How does a small protein grip a surface that is greasy in one place and polar right beside it? The target here, a bacterial sugar transferase domain-containing protein from Alphaproteobacteria, offered a helical patch of leucines and aromatic rings next to exposed backbone groups and charged side chains. Covering hydrocarbon is generally favorable, but polar groups stripped of water need new partners.

The target sequence: MTGGGPAVIKHMRLGPSGSVFPCLKFRTMVVDATDVLARHLENDPAAREEWQQNHKLKNDPRITPIGAVLRKTSLDELPQLFNVLWGHMSLVGPRPITSAEVPHYNKAMHLYYQTRPGITGLWQISGRNKVSYSQRVKLDEEYVTKWSFKRDIMILLKTAVCVIMMDGSC

The starting minibinder, 65 residues long: QHHLSREDILELKFNTEDFLASAFFIFLYEVFFDPGDPRVRRVIDFSESWFDESLRGIIEVLKRQ

Co-folded model of the target and the binder:
Amino acid sequence: MTGGGPAVIKHMRLGPSGSVFPCLKFRTMVVDATDVLARHLENDPAAREEWQQNHKLKNDPRITPIGAVLRKTSLDELPQLFNVLWGHMSLVGPRPITSAEVPHYNKAMHLYYQTRPGITGLWQISGRNKVSYSQRVKLDEEYVTKWSFKRDIMILLKTAVCVIMMDGSC
Amino acid sequence: QHHLSREDILELKFNTEDFLASAFFIFLYEVFFDPGDPRVRRVIDFSESWFDESLRGIIEVLKRQ
Repeated sequence: MTGGGPAVIKHMRLGPSGSVFPCLKFRTMVVDATDVLARHLENDPAAREEWQQNHKLKNDPRITPIGAVLRKTSLDELPQLFNVLWGHMSLVGPRPITSAEVPHYNKAMHLYYQTRPGITGLWQISGRNKVSYSQRVKLDEEYVTKWSFKRDIMILLKTAVCVIMMDGSC
Repeated sequence: QHHLSREDILELKFNTEDFLASAFFIFLYEVFFDPGDPRVRRVIDFSESWFDESLRGIIEVLKRQ
């Protein structure tokens, strides 16, 4: 299963009331991903230009074959269900952020701290690739202030549809 | 008869989510993994305890009505 590295990795995120928790994900990249990326960019001028413009690669050489499937299906985040059981996260909630992102939330941080960050959320189903960071913050604010159980169910259903259809525009 | 407070609603939300997540782990690990594997069994046992605890929590919130 894990061919030379941990199966589950931890990314530190801010949780309820300012606590920090290890947000779990399946590892989707090779262990030496940094070196692989550097060599790829040295050897492929088109990839180098794509990276410089986007900080993303369409054909990322760091991603393992199983990692590509996990990312496409969003199953790389499945270990976060343990974070839900441990009280760090909710199924639906604001996008989990790092400490470095706090200035971007500014006054909205008090709303963020009132609940648990979500595996999915209004941010996930609202065209996250096409929205600015400030709009993402407003989506989190809207979610916390206008929360309802029906809205959580709708978000879960839309997320499930996106995963089943493997639609990148979600 | 009475409306749930915001705190009660959040408690109900989190208990319901724990109930669903634990049920999902029980199903997943019984169906797609070897339940004879001690590591798989530990996940199932842990999830079963959370299943019971979350259900108790849901009932307790509803009893405050």

All structures and binding effects described here were computed, not measured at the bench.

The binder's first helix ran across both parts of the site, while its second lay against target Phe82, Leu85 and Trp86. Each mutant was built on the best design so far, the incumbent, and its substitutions were kept only if it ranked better.

## Mutant 1: position 6

Arg6→Ser shortened a first-helix residue that hydrogen-bonded to the backbone of target Val144. The mutant ranked worse, and it could not be placed reliably on the target. Serine was probably too short to reach that backbone.

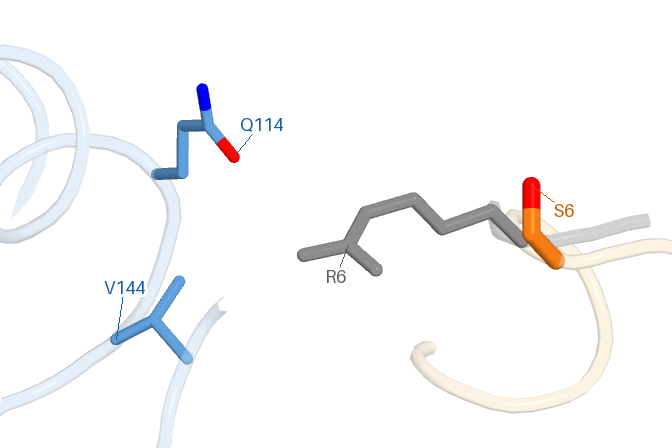
Arg6→Ser is overlaid on the incumbent's pose near Gln114 and Val144, with the old side chain gray, the new one orange and target residues blue. In every panel, a dashed line is a polar contact in that particular model; the text follows the consensus of the predictions, so the two can differ.

## Mutant 2: positions 6, 14 and 25

Arg6→Val, Phe14→Asn and Phe25→Met came together. Besides the arginine's bond to target Val144, this involved Phe14, which lay against target Arg116, and Phe25, which sat among target Leu81, Phe82 and Leu85. The predicted effect was strongly negative. No dependable binding geometry emerged, and the blame could not be divided among the substitutions.

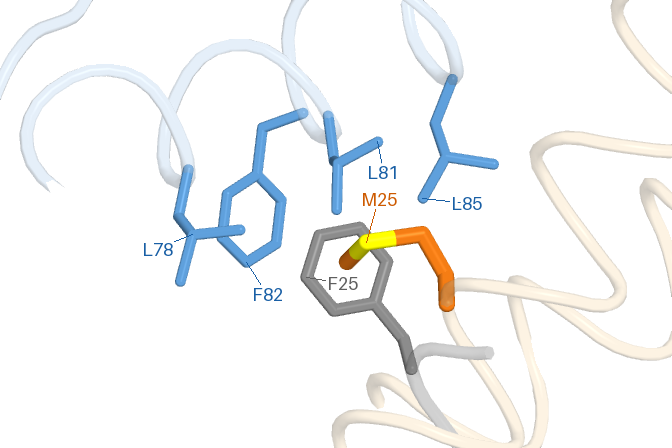
Phe25→Met is shown with target Leu78, Leu81, Phe82 and Leu85.

## Mutant 3: position 14

Phe14→Glu put an acid in place of the ring resting on target Arg116. This was expected to reduce affinity. One might have imagined a salt bridge, but the modelled complex was too uncertain to support one. Perhaps a broad ring suited the arginine's flat face better than an opposite charge did.

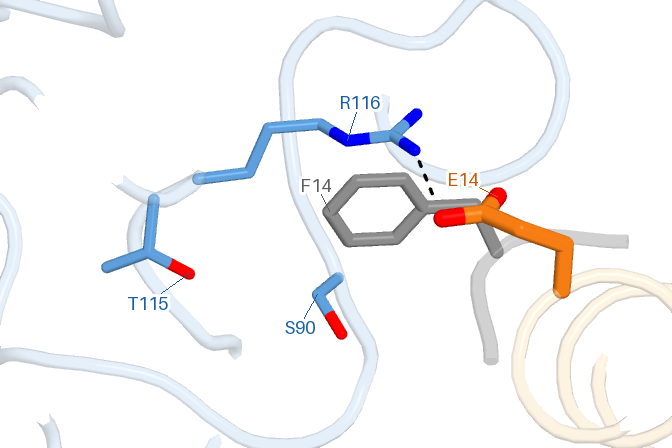
Phe14→Glu appears beside target Ser90, Thr115 and Arg116.

## Mutant 4: position 17

Glu17→Trp replaced a glutamate that hydrogen-bonded to target Ser90 and the backbone of Leu91, despite lying near the negative charge of target Asp152. The mutant ranked far worse, with no clear placement. Any relief from repulsion was apparently outweighed by losing the carboxylate's hydrogen bonds or by adding so much bulk.

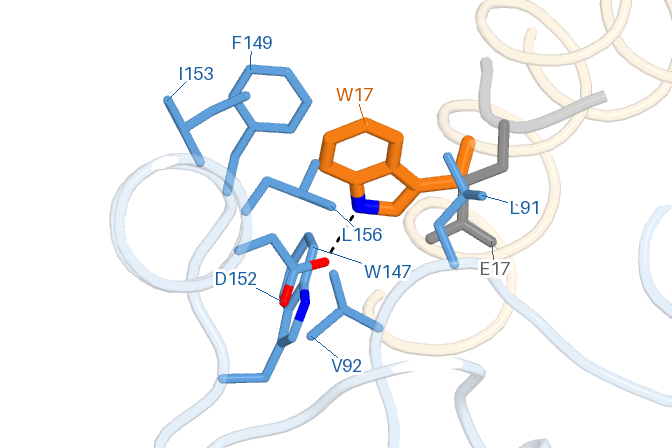
Glu17→Trp is drawn among target residues including Leu91, Val92, Phe149 and Asp152.

## Mutant 5: position 14

Phe14→Thr exchanged the ring against target Arg116 for a small, branched alcohol. The predicted effect was negative, and the new contacts were unresolved. Threonine, like glutamate, lacks a wide nonpolar face, which may be what this position needed.

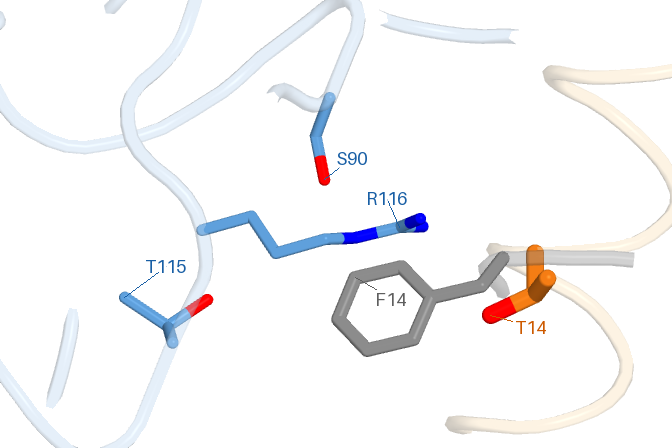
Phe14→Thr is shown near target Ser90, Thr115 and Arg116.

## Mutant 6: positions 6, 14 and 22

Arg6→Thr and Phe14→Glu altered the partners of target Val144 and Arg116, while Ser22→Tyr enlarged a residue that only grazed target Leu85. Together they were expected to reduce affinity greatly, and no trustworthy complex resulted. The drop exceeded that for Phe14→Glu alone, suggesting further harm from one or both of its companions.

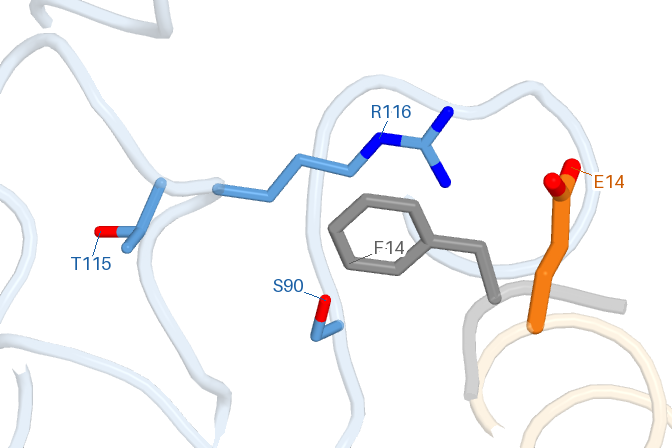
Phe14→Glu from this combination appears with target Ser90, Thr115 and Arg116.

## Mutant 7: position 13

Lys13→Val changed a residue that hydrogen-bonded to the target's Ser90, Tyr143 and Val92 backbone, leaned on its Trp147 and formed a salt bridge with its Asp152. The result ranked far worse, its position on the target uncertain. Short and uncharged, valine presumably could neither reach nor satisfy this polar cluster.

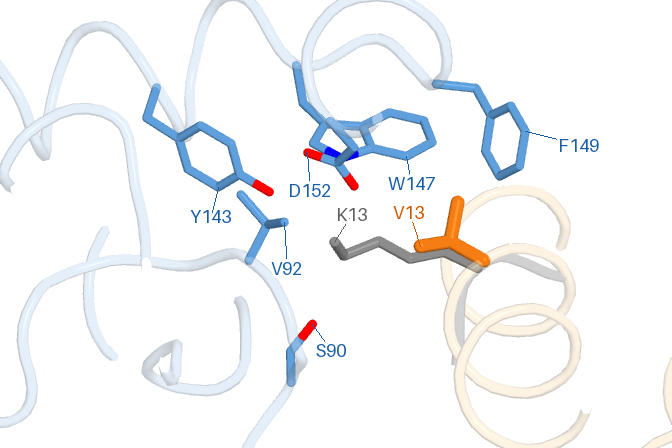
Lys13→Val is superimposed on the incumbent's pose amid target Ser90, Val92, Tyr143, Trp147 and Asp152.

## Mutant 8: position 24

Phe24→Glu introduced a charge where a ring had covered target Leu78 and Leu81. Its predicted effect was negative. Although no reliable contacts could be read, leucines offer a carboxylate nothing in return for lost water, which was a likely cause.

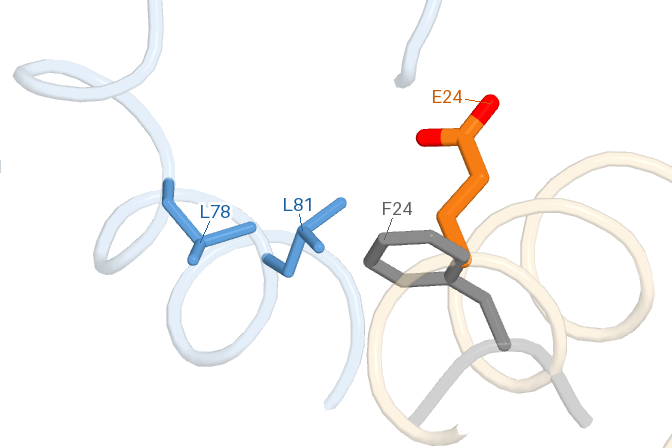
Phe24→Glu is shown opposite target Leu78 and Leu81.

## Mutant 9: positions 17, 21 and 24

Glu17→Trp was joined by Ala21→Phe and Phe24→Ile. On the target, the glutamate had bonded to Ser90 and Leu91, the alanine had touched Leu81 and Leu85, and the phenylalanine had met Leu78 and Leu81. This mutant ranked far worse and found no convincing fit. Glu17→Trp had caused a large drop alone, so little could be learned about the other two.

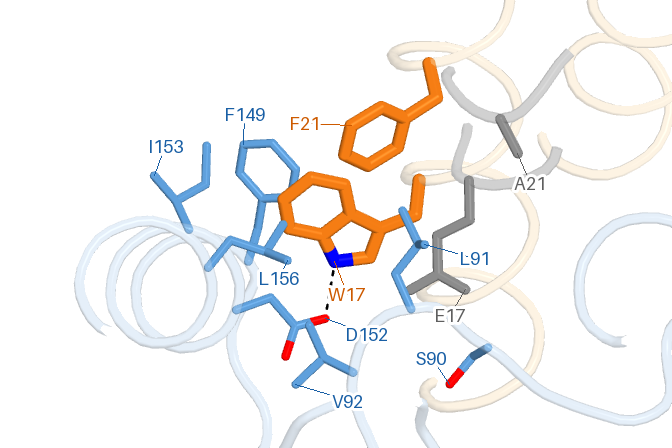
Glu17→Trp and Ala21→Phe appear with target residues including Ser90, Leu91, Phe149 and Asp152.

## Mutant 10: position 9

Ile9→Leu moved a methyl branch on a side chain that touched target Trp147. The predicted effect was strongly positive. Leucine kept that contact and also reached target Phe149, so branching farther from the backbone seemed to fit these rings better. Leucine's greater preference for helices may also have helped. This mutant replaced the starting design as the incumbent.

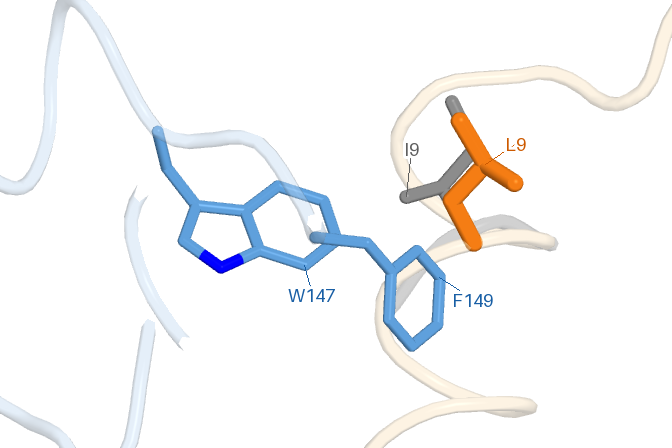
Ile9→Leu is shown beside target Trp147 and Phe149.

## Mutant 11: position 18

Asp18→Ile swapped an acid lying on target Leu85 for a hydrocarbon. The mutant ranked about the same, so the aspartate stayed. Isoleucine also touched Leu85 but found no additional partner, and a better chemical match was apparently not enough.

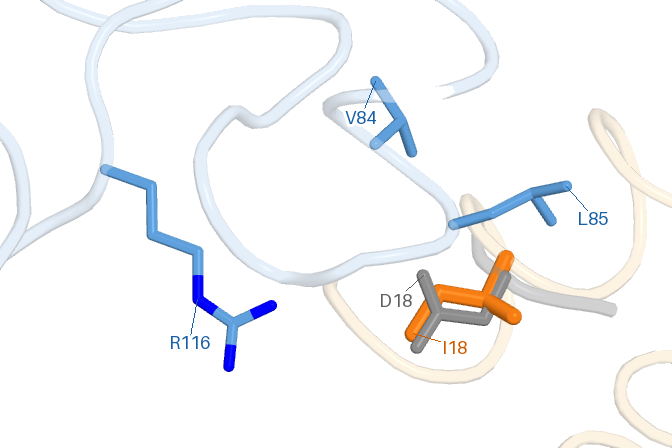
Asp18→Ile is drawn with target Val84, Leu85 and Arg116.

## Mutant 12: positions 10, 14 and 25

Leu10→Val, Phe14→Leu and Phe25→Asn each shrank a side chain. In this incumbent, Leu10 touched target Trp147, Phe14 met target Ser90 and Arg116, and Phe25 covered target Leu81, Phe82 and Leu85. The combination was expected to reduce affinity sharply, and its binding mode was unresolved. A polar amide facing a greasy patch was one plausible cause, but none of these substitutions was tested separately.

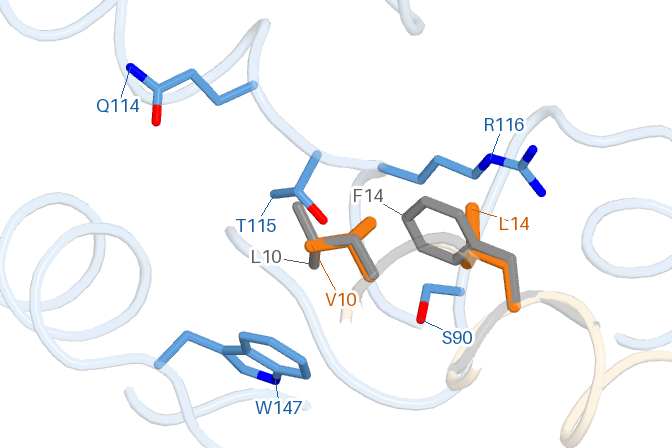
Phe14→Leu and Leu10→Val are overlaid on the incumbent's pose near target Ser90, Arg116 and Trp147.

## Mutant 13: position 17

Glu17→Ile placed a compact hydrocarbon where the glutamate had bonded to target Ser90 and the Leu91 backbone. It ranked far worse, without a credible placement. Since isoleucine and tryptophan differ so much in size, the missing hydrogen bonds were a likelier common explanation than bulk.

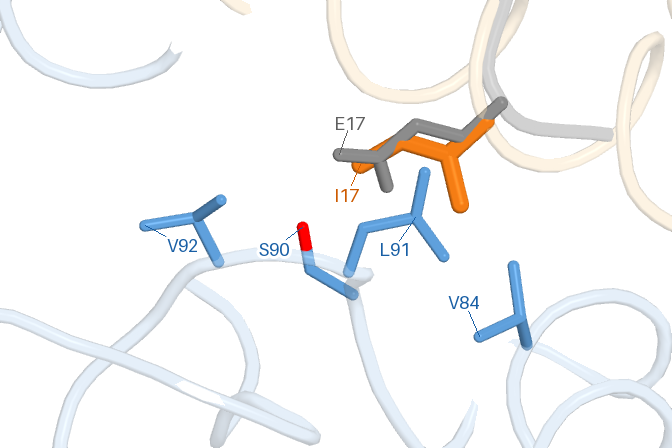
Glu17→Ile is laid over the incumbent's pose beside target Val84, Ser90, Leu91 and Val92.

## Mutant 14: position 9

Leu9→Phe brought an aromatic ring to the position touching target Trp147 and Phe149. The predicted effect was large and negative, leaving the interface undefined. Given that leucine also far outranked isoleucine, this spot seemed to select for shape, and the rigid ring may not have fitted.

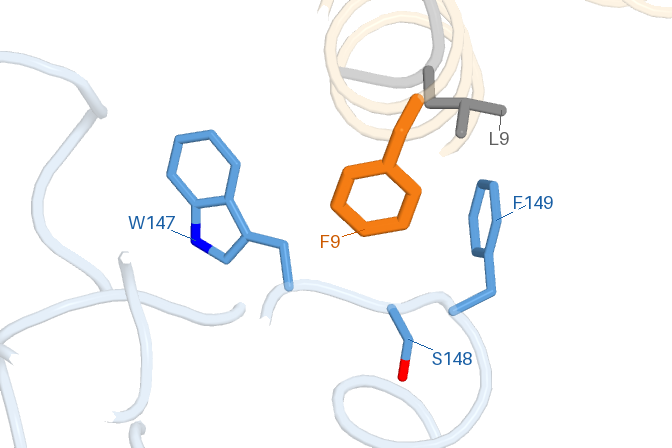
Leu9→Phe appears near target Trp147, Ser148 and Phe149.

## Mutant 15: position 13

Lys13→Val returned, now alongside the binder's Leu9. Here the lysine had the same polar partners and lay against target Phe149 as well as Trp147. The substitution was again expected to reduce affinity greatly, and no firm geometry emerged. Improved packing nearby apparently could not replace the lysine's network.

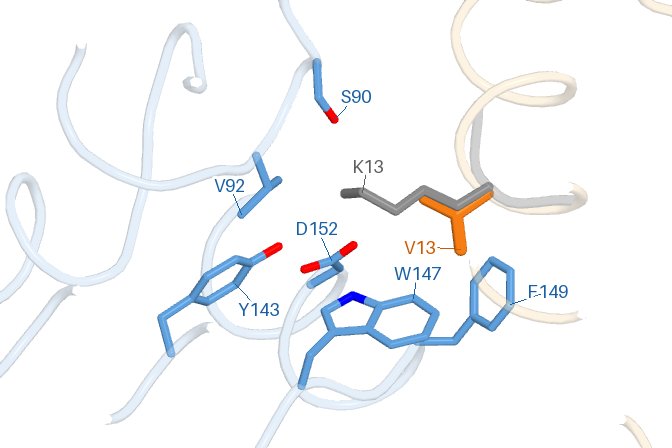
Lys13→Val is superimposed on the incumbent's pose with target Ser90, Tyr143, Trp147, Phe149 and Asp152.

## Mutant 16: position 18

Asp18→Phe put a large ring in place of the acid on target Leu85. The mutant ranked worse. The ring contacted target Val84 instead of Leu85, suggesting that it was too bulky to sit where aspartate and isoleucine had.

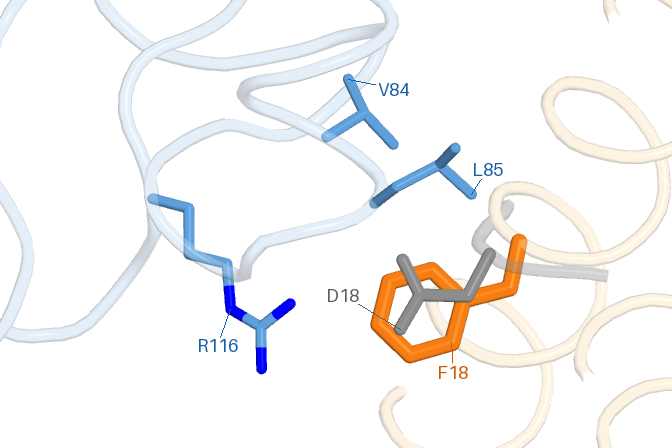
Asp18→Phe is shown with target Val84, Leu85 and Arg116.

## Mutant 17: position 46

Phe46→Leu trimmed a second-helix residue that rested on target Leu85 and Trp86. This was expected to enhance affinity, and the mutant became the incumbent, carrying Leu9 and Leu46. The new leucine made no consistent target contact, but the binder's Trp50 gained one with Trp86. Removing the ring may have let its neighbors settle, though the contacts explained the gain only partly.

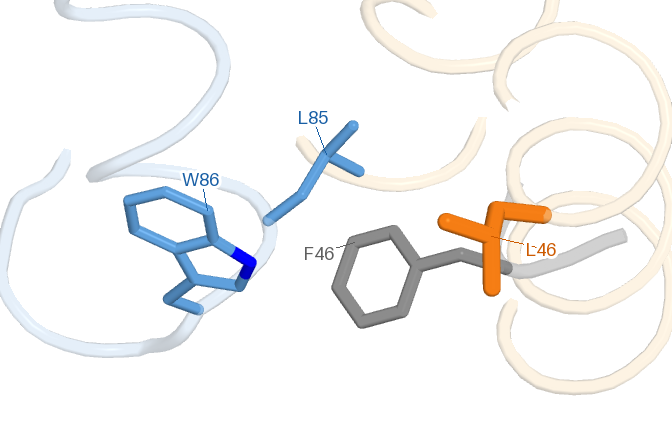
Phe46→Leu is drawn beside target Leu85 and Trp86.

## Mutant 18: position 50

Trp50→Lys replaced the indole lying on target Leu85 and Trp86 with a flexible, charged chain. The predicted effect was negative. Lysine retained only Leu85, and the binder's Asp18 and Ala21 both lost touch with that residue. Elsewhere, binder Asp18 formed a salt bridge with target Arg116, Phe14 reached target Thr115, and Tyr29 met target Phe82. These gains apparently did not repay the thinner cover over Leu85 and Trp86.

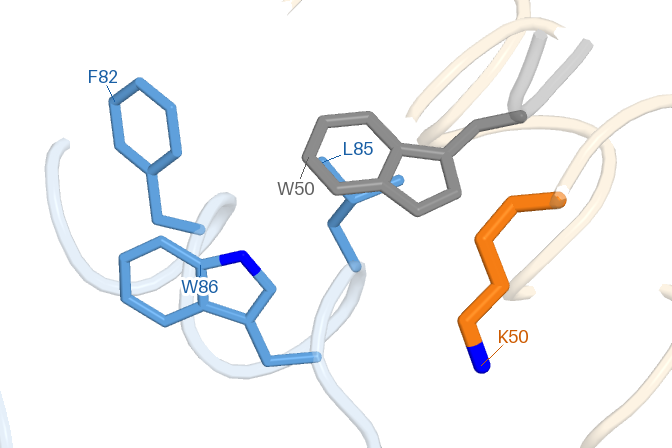
Trp50→Lys appears with target Phe82, Leu85 and Trp86.

## Mutant 19: positions 18, 25 and 50

Asp18→Ile, Phe25→Leu and Trp50→Lys all changed residues touching target Leu85. Phe25 also contacted target Leu81 and Phe82, and Trp50 contacted target Trp86. The mutant ranked better and became the incumbent.

Ile18 now spanned target Val84 and Leu85, Leu25 kept the phenylalanine's partners, and Lys50 touched Leu85. Binder Phe14 gained target Thr115 and Tyr29 gained target Phe82, while Ala21 lost Leu85. Singly, Asp18→Ile had been neutral in an earlier incumbent and Trp50→Lys had been unfavorable. Phe25→Leu was never tried alone, so the benefit could have come from that leucine or from joint repacking around Leu85.

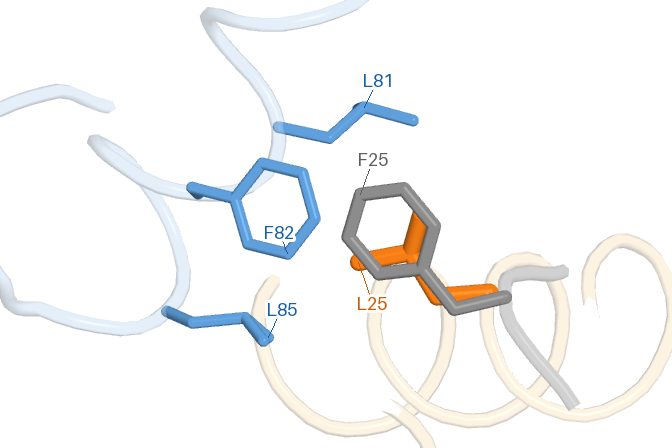
Phe25→Leu is shown against target Leu81, Phe82 and Leu85.

## What the target asked of a binder

The best design overall was mutant 19, which carried Ile9→Leu, Asp18→Ile, Phe25→Leu, Phe46→Leu and Trp50→Lys. It ranked far better than the start, and its interface was predicted with confidence.

Its sequence: QHHLSREDLLELKFNTEIFLASAFLIFLYEVFFDPGDPRVRRVIDLSESKFDESLRGIIEVLKRQ

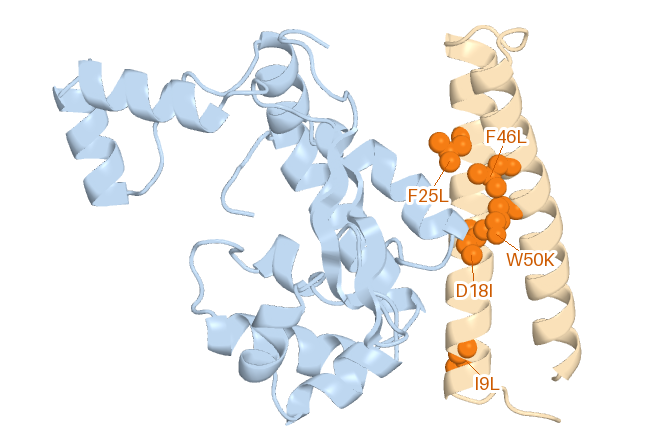
The whole final complex shows the target in pale blue and the binder in pale orange, with side chains that differ from the start as orange spheres.

At the polar part of the site, the predictions favored keeping binder Lys13 and Glu17, whose charged tips bonded to target Ser90 and nearby backbone, with the lysine also pairing with target Asp152. They preferred a long hydrogen-bond donor, arginine, at binder position 6, and a phenylalanine ring at 14 against target Arg116. At position 9, beside target Trp147, leucine was strongly favored over both isoleucine and phenylalanine.

Across the greasy helix, the predictions favored a mostly nonpolar cover from binder Ile18, Phe24, Leu25, Tyr29, Val43 and Leu46, the last of which touched target Trp86 in the final complex. Lys50 was favored only as part of a combination. The predictions argued against hydrophobic replacements at binder positions 13 and 17, a short side chain at 6, small polar or acidic ones at 14, an acid at 24, and added rings at 9 or 18. Even on the hydrophobic surfaces, fit appeared to matter more than size.